The target is the ribonuclease P protein component from Bacillota.

Target sequence: MKKTYVIKQNHEFRRLYHRGKSVANRYLVLYCLKNRLGHNRLGLTVSAKYGCAVERNRAKRLFREAYRLHEAEFKPGFDFVLVARARMQGASCADVEKALLKAARDLHVVQDVKEGMNG

Starting minibinder sequence: GESRVLSPAENRLMTVFLIAEIAEDGRDPDARRELAERRRRAGGLTPEKQRLIDRAIAKMEAVLMDDPEEIERARRALEAVTDEELEEALAE

Computed backbone of the complex, before any changes:
């Protein structure tokens, strides 16, 4: 079973924001940065302006579920941060899952062999 | 697919949006310090800077999506970005 640990410290989030690569879409921003830890780490950012505590907790739950369902598909050795965007309110679980995977593929952090990836 | 890969310069603008939101949440003293330093470096608003911000916002609307409250927060956050950084994002 693959293990992903949680990013907890503020300076680790800021490192991702400043040094990471990112992809944005309607629902989220995905940051990634290679690490040297032999495993992945995941941080979740939902600002106070996103909504009330119930809404922010739902956003975090949607992110955790989407990531958990596809955890084995992500390349190892990366730190990730997911940032919720306003339009994610009202999104379905399937919407968030698709948005995450599309962003991850665009950042080339998914383990797959899709033939059309080179230009 | 509606995801868009941000250029490095556009990513820097997105990062300033995020730092400003985190600073205003009040849970990260270092984010507050960074925002204050960025504001000092950016200086005051000039008519030229206001035009650069408007163009950057328009570019991001075309790429990402328009949510009026998010756009207004982004506009205010871009006051903490230097003219040079705005020009770099517009050039890409």
């Amino acid at each position: 079973m693959k293990k992903t640990y949680v990013i907890k410290q503020n300076h680790e989030f800021r490192r991702l924001y400043h040094r990471g690569k990112s992809v944005a879409n309607r629902y989220l921003v995905l940051y990634c940065l290679k690490n040297r830890l032999g495993h992945n780490r995941l941080g979740l950012t939902v600002s106070a302006k996103y909504g009330c505590a119930v809404e922010r907790n739902r956003a975090k739950r949607l992110f955790r579920e989407a990531y958990r369902l596809h955890e084995a598909e992500f390349k190892p050795g990366f730190d990730f941060v997911l940032v919720a965007r306003a339009r994610m309110q009202g999104a379905s679980c399937a919407d968030v899952e698709k948005a995450l995977l599309k962003a991850a593929r665009d950042l080339h952090v998914v383990q797959d062999v899709k033939e059309g990836m080179n230009g | 697919g509606e995801s868009r890969v941000l250029s490095p310069a556009e990513n820097r603008l997105m990062t300033v949006f995020l730092i400003a939101e985190i600073a205003e949440d009040g849970r990260d003293p270092d984010a507050r310090r960074e925002l204050a330093e960025r504001r000092r470096r950016a200086g005051g608003l000039t008519p030229e800077k206001q035009r650069l911000i408007d163009r950057a916002i328009a570019k991001m609307e075309a790429v990402l999506m328009d949510d009026p409250e998010e756009i207004e927060r982004a506009r205010r956050a871009l006051e903490a970005v230097t003219d040079e950084e705005l020009e770099e994002a517009l050039a890409e």

Nothing here was tested at the bench; all structures and effects on binding are a model's predictions.

We began with D30Y, in the binder's second helix, where the aspartate lay against the target's R14 and formed a salt bridge with it. The calculation disfavored the swap. Tyrosine still packed on R14, but the bridge was gone, which suggests that this arginine wants an opposite charge as well as a surface to lean on.

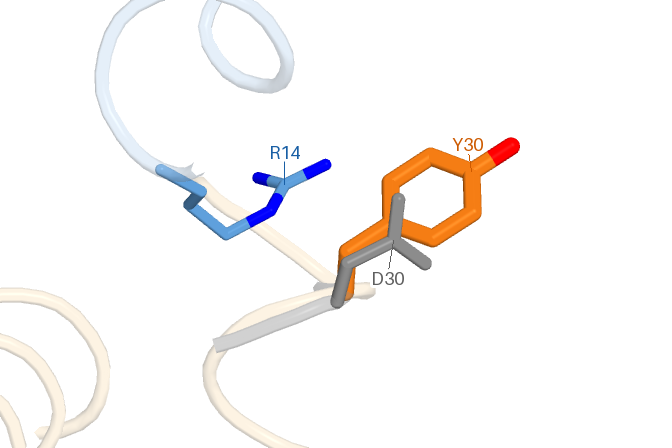
D30Y beside the target's R14, with the old side chain in gray, the new one in orange and target residues in blue. Throughout, dashed lines are the polar contacts of just the one model drawn; the text counts only contacts that most of the models share.

One turn along that helix came E34H, replacing a glutamate that hydrogen-bonded to the target's H18. Predicted binding was reduced. The new histidine rested on the target's R14 instead, and the binder's L6 came away from the target's A24. The binder's S3 gained hydrogen bonds to the target's K102 and D106, but these apparently could not cover the losses.

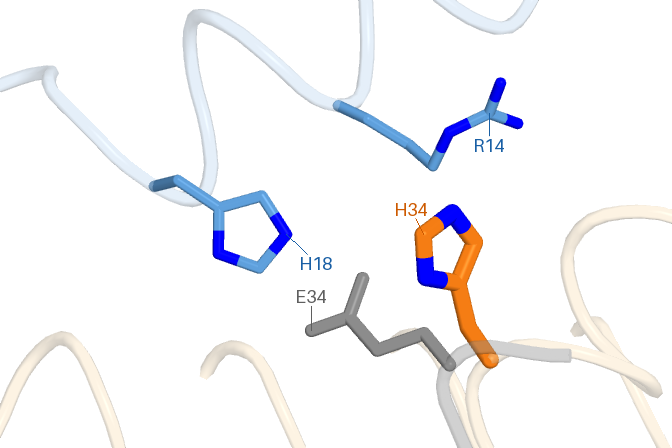
E34H with the target's R14 and H18.

T15I took us to the binder's first helix. The threonine packed on the target's Y17 and hydrogen-bonded to its backbone. Predicted affinity decreased. Isoleucine touched both Y17 and H18 of the target, but it has no hydroxyl, and the missing hydrogen bond probably outweighed the extra packing.

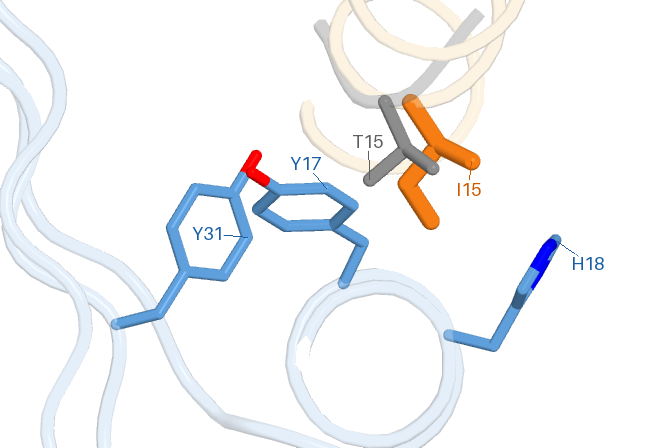
T15I among the target's Y17, H18 and Y31.

In the fourth helix, R73Q replaced an arginine that lay against the target's K49. This variant was disfavored by the calculation. Glutamine touched the same lysine, and removing a positive charge beside another might have been expected to help. The contacts do not explain the result.

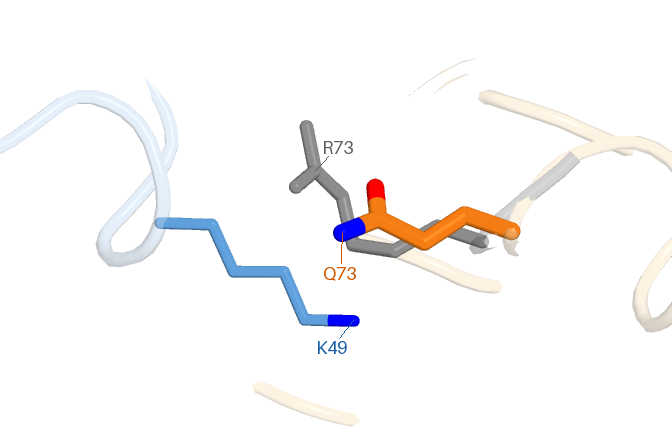
R73Q next to the target's K49.

T15F returned to the threonine that bonded to the backbone of the target's Y17. Predicted binding was reduced. Phenylalanine packed on the target's Y17 and H18 without making that bond, and the binder's E34 lost its own bond to H18. Two different hydrophobic replacements had now fallen short, pointing to the hydroxyl as the useful feature.

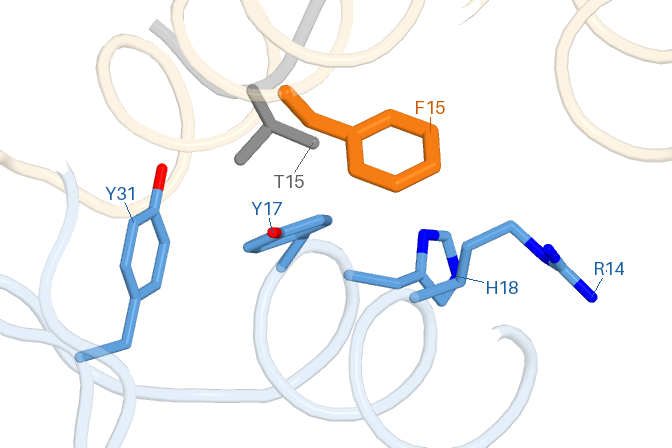
T15F with the target's R14, Y17, H18 and Y31.

R4G lay in the binder's opening loop, where the arginine's backbone hydrogen-bonded to the backbone of the target's A24. Predicted affinity decreased sharply. Glycine only grazed the target's V23 and A24. A backbone bond needs no particular side chain, but glycine is very flexible, and it may have left the loop too loose to pair with the target's strand.

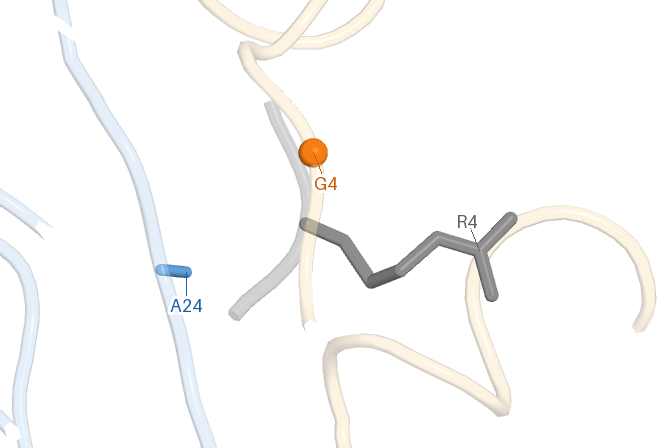
R4G beside the target's A24.

Next came E34T+E70R. The binder's E34 bonded to the target's H18, and its E70, in the fourth helix, formed a salt bridge with the target's R85. The calculation strongly disfavored the pair, and the model could no longer place the binder reliably. Threonine may be too short to reach H18, and arginine would bring a like charge toward R85, but we cannot divide the blame.

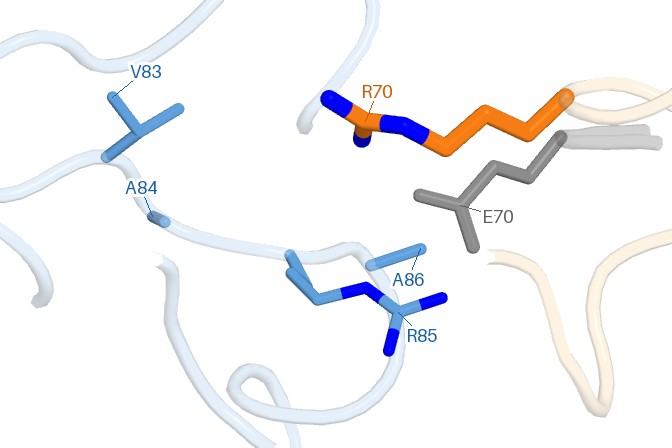
E70R, one swap of the pair, with the target's V83, A84, R85 and A86.

V5S+D28V changed two binder loops. V5 packed on the target's V23 and D106, while D28 touched the target's N10 and made a salt bridge with its R14. Predicted binding was greatly reduced, with no dependable arrangement of the complex to inspect. The variant gave up both a hydrophobic side chain and a charge partner, and either could have mattered.

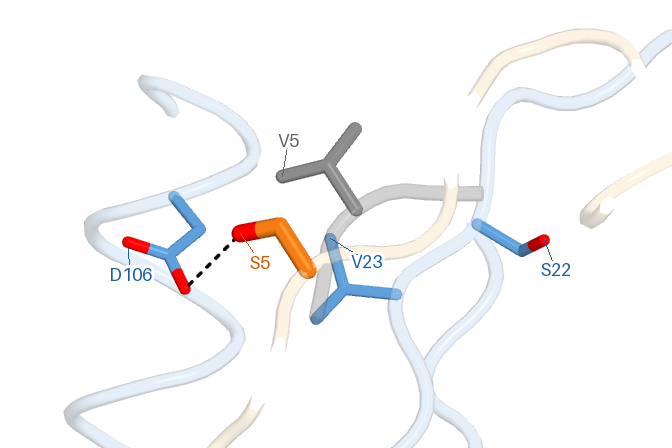
V5S, one swap of the pair, near the target's S22, V23 and D106.

With R38I, in the second helix, we changed a residue that only brushed the target's H18. There was a large decrease in predicted affinity. Isoleucine made no lasting contact, and the interface shifted elsewhere: despite some new contacts, the binder's E24 lost its salt bridge to the target's K49, and its D25 lost a bond to the backbone of the target's A48. The arginine may have helped hold the binder's own helices in position.

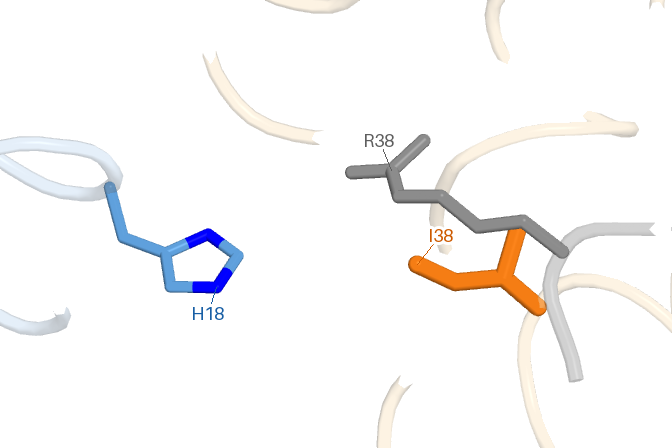
R38I near the target's H18.

L6A+E24Y replaced a loop leucine that packed on the target's A24 and a first-helix glutamate that paired with the target's K49. The variant was heavily disfavored by the calculation. Alanine hardly reached the target's S22, tyrosine lay against K49 with no charge to offer, and the binder's R4 lost its backbone bond to the target's A24. A loosened loop and a lost salt bridge are both plausible causes.

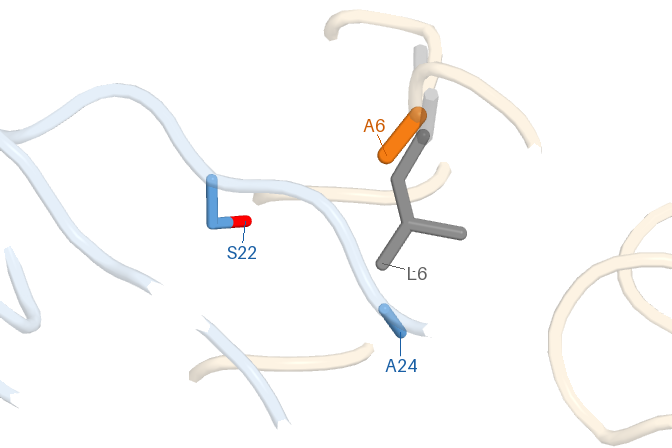
L6A, one swap of the pair, with the target's S22 and A24.

In M14F+E88A, the first-helix methionine had only glancing contact with the target's V29 and Y31, and the fifth-helix glutamate had no regular partner on the target. Predicted binding was improved, and this became the best design so far. Phenylalanine packed on the target's V29, alanine stayed off the interface, and the binder's V63 gained a backbone bond to the target's R85. A rigid ring may suit this hydrophobic spot better than methionine, although neither swap was tested alone.

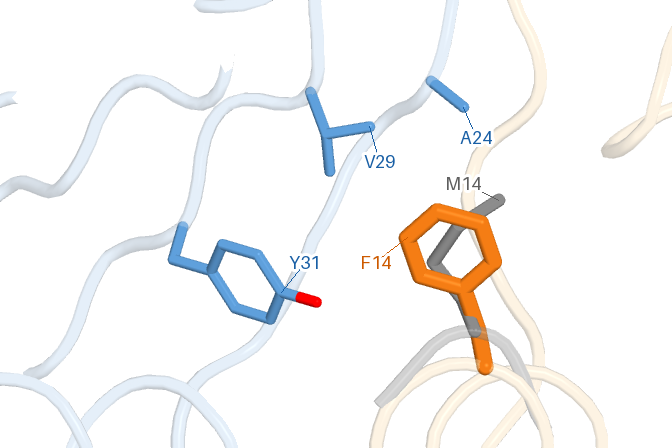
M14F, one swap of the pair, with the target's A24, V29 and Y31.

On that background came L18N+M65D. The binder's L18, in the first helix, nestled against the target's Y17, Y31 and V83, and its M65, in a loop, lay on the target's N25. Predicted affinity decreased steeply, and the binder's placement became too uncertain to read contacts from. Both swaps put polar groups where hydrophobic side chains had been packing, which could be costly at either site.

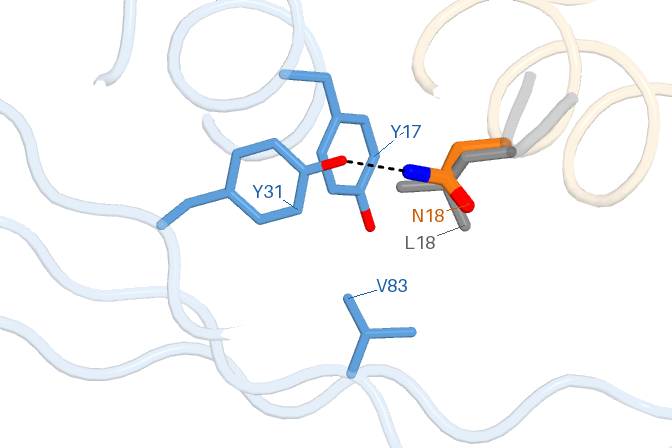
L18N, one swap of the pair, among the target's Y17, Y31 and V83.

M65D was then tried alone, again removing the methionine that rested on the target's N25. The calculation strongly disfavored it. Aspartate formed a salt bridge with the target's R85 and touched its R87, but left N25, so the new charge pair seems to have been a poor trade for methionine's packing. Since this swap sufficed for a large loss, the preceding pair tells us little about L18N itself.

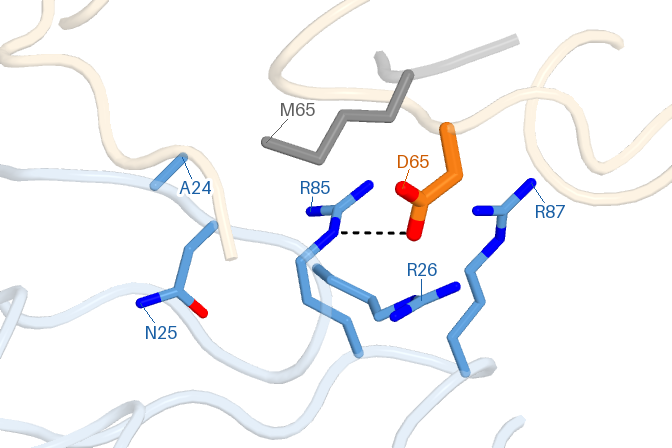
M65D with the target's A24, N25, R26, R85 and R87.

A89F changed a fifth-helix alanine that had no sustained contact with the target. Predicted affinity increased, and the swap was carried forward. Phenylalanine stayed away from the target too. Elsewhere, the binder's D66 gained a backbone bond to the target's R87 while its V63 lost the one to the target's R85. The ring might steady the binder's fold, but the contacts offer no clear reason.

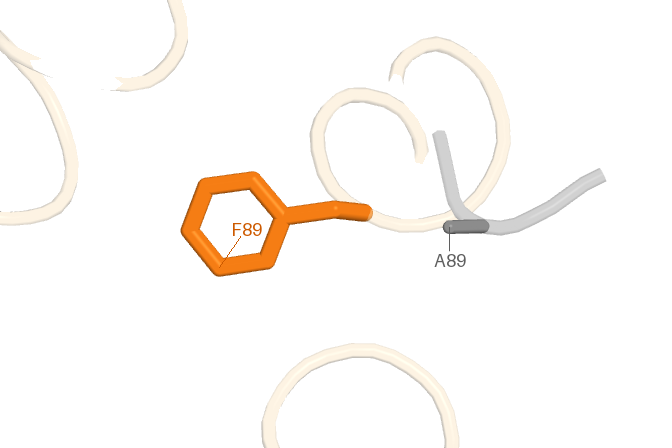
A89F, with no target residue close enough to be drawn.

D83K reversed a charge in the same helix, at another position without a regular target contact. The variant was favored by the calculation and became the best design so far. Lysine found no partner on the target either. The binder's S3 bonded to the target's K102 and its L6 packed on the target's V23, while contacts with the target's R85 and R87 were reshuffled, some gained and some lost. The benefit was presumably indirect.

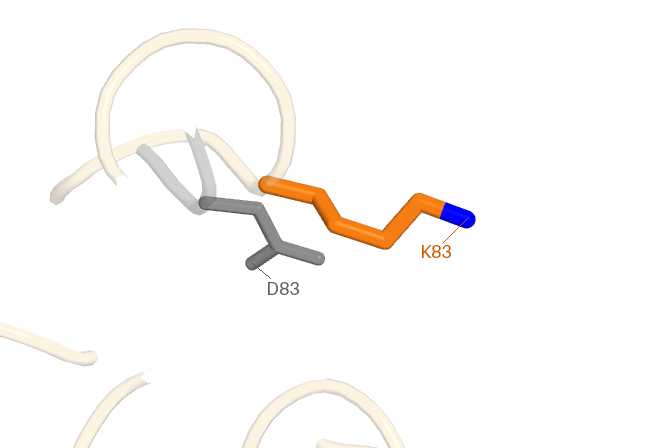
D83K, with no target residue near enough to appear.

N11H+I19L brought us back to the first helix. The binder's N11 hydrogen-bonded to the target's S22 and to the backbone of its Y17, and the binder's I19 packed on the target's R14. Predicted binding was essentially unchanged, and the pair was not kept. Histidine preserved both bonds and added packing on the target's Y31, whereas leucine left R14 and only skimmed the target's H18. The swaps may have offset each other, or both may have been nearly neutral.

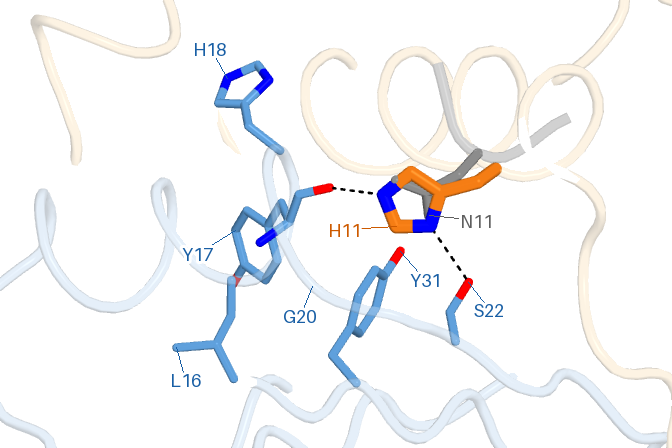
N11H, one swap of the pair, with the target's L16, Y17, H18, G20, S22 and Y31.

E21W, in that same helix, replaced a glutamate that by then scarcely touched the target's S47. Predicted affinity decreased. For all its size, tryptophan made only faint contact with the target's S47 and V83, and the binder's S3 lost its bond to the target's K102. The ring apparently found no pocket to fill, while the swap removed an acid near a positively charged surface.

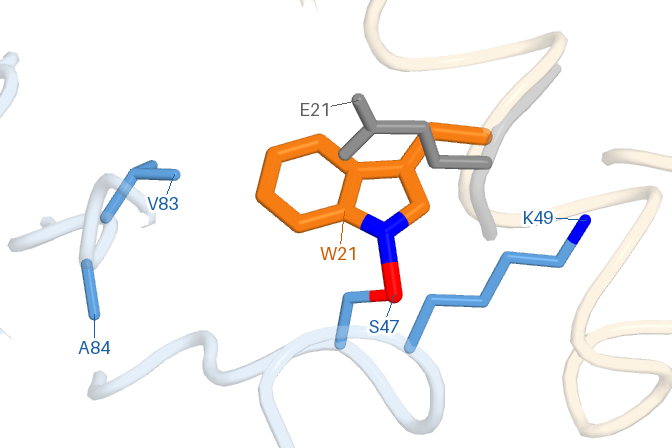
E21W with the target's S47, K49, V83 and A84.

I19Y replaced the binder isoleucine that packed on the target's R14. Predicted binding was reduced by a wide margin. Tyrosine touched the target's R14, Y17 and H18 and even hydrogen-bonded to H18. In the binder's opening loop, however, S3 lost its bonds to the target's K102 and D106, and L6 came off the target's V23. The bulky ring may have nudged the whole binder, gaining locally at a distant cost.

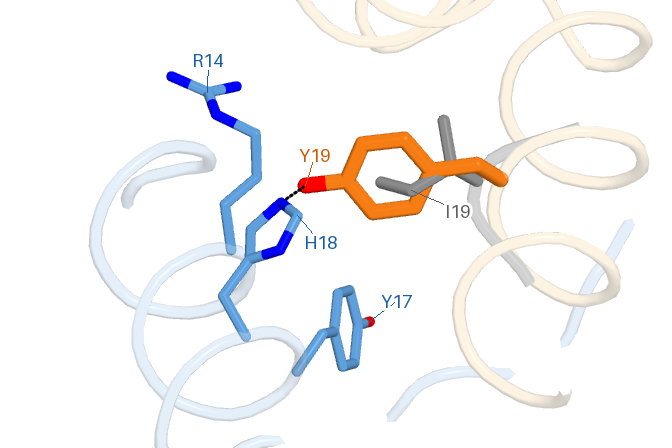
I19Y among the target's R14, Y17 and H18.

The best design overall carried M14F+D83K+E88A+A89F. Its predicted binding was greatly improved over the start, and its interface was modelled with confidence, although only F14 among the new residues touched the target.

Final sequence: GESRVLSPAENRLFTVFLIAEIAEDGRDPDARRELAERRRRAGGLTPEKQRLIDRAIAKMEAVLMDDPEEIERARRALEAVTKEELEAFLAE

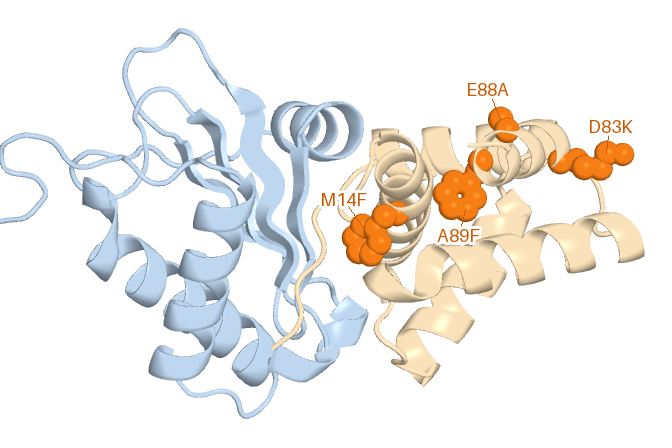
The final complex, with the target in pale blue, the binder in pale orange and the side chains that differ from the start as orange spheres.

So what does this target want? The predictions favor a binder loop, residues 4 to 6, that pairs backbone to backbone with the target's S22 and A24 and lays hydrophobic side chains over its V23. Along the first helix they favor a hydrogen-bonding residue at 11, threonine at 15 for the backbone of the target's Y17, and a compact hydrophobic residue at 19. The binder's F14 and L18 cover the target's V29, Y17, Y31 and V83, though neither was tested in isolation.

Around that center, the predictions favor acids at binder positions 30 and 34, facing the target's R14 and H18, and methionine at 65 against its N25. The binder's D28 and E70 also pair with target arginines, but were changed only alongside other residues. The binder's R38 and R73, and the fifth-helix swaps, appear worth keeping for reasons the contacts leave open.

The predictions argue against glycine at binder position 4, aspartate at 65, large rings at 19 or 21, and trading the polar bonds at 15 or 30 for packing alone. New local contacts were repeatedly accompanied by losses elsewhere, so judge each swap across the whole modelled interface.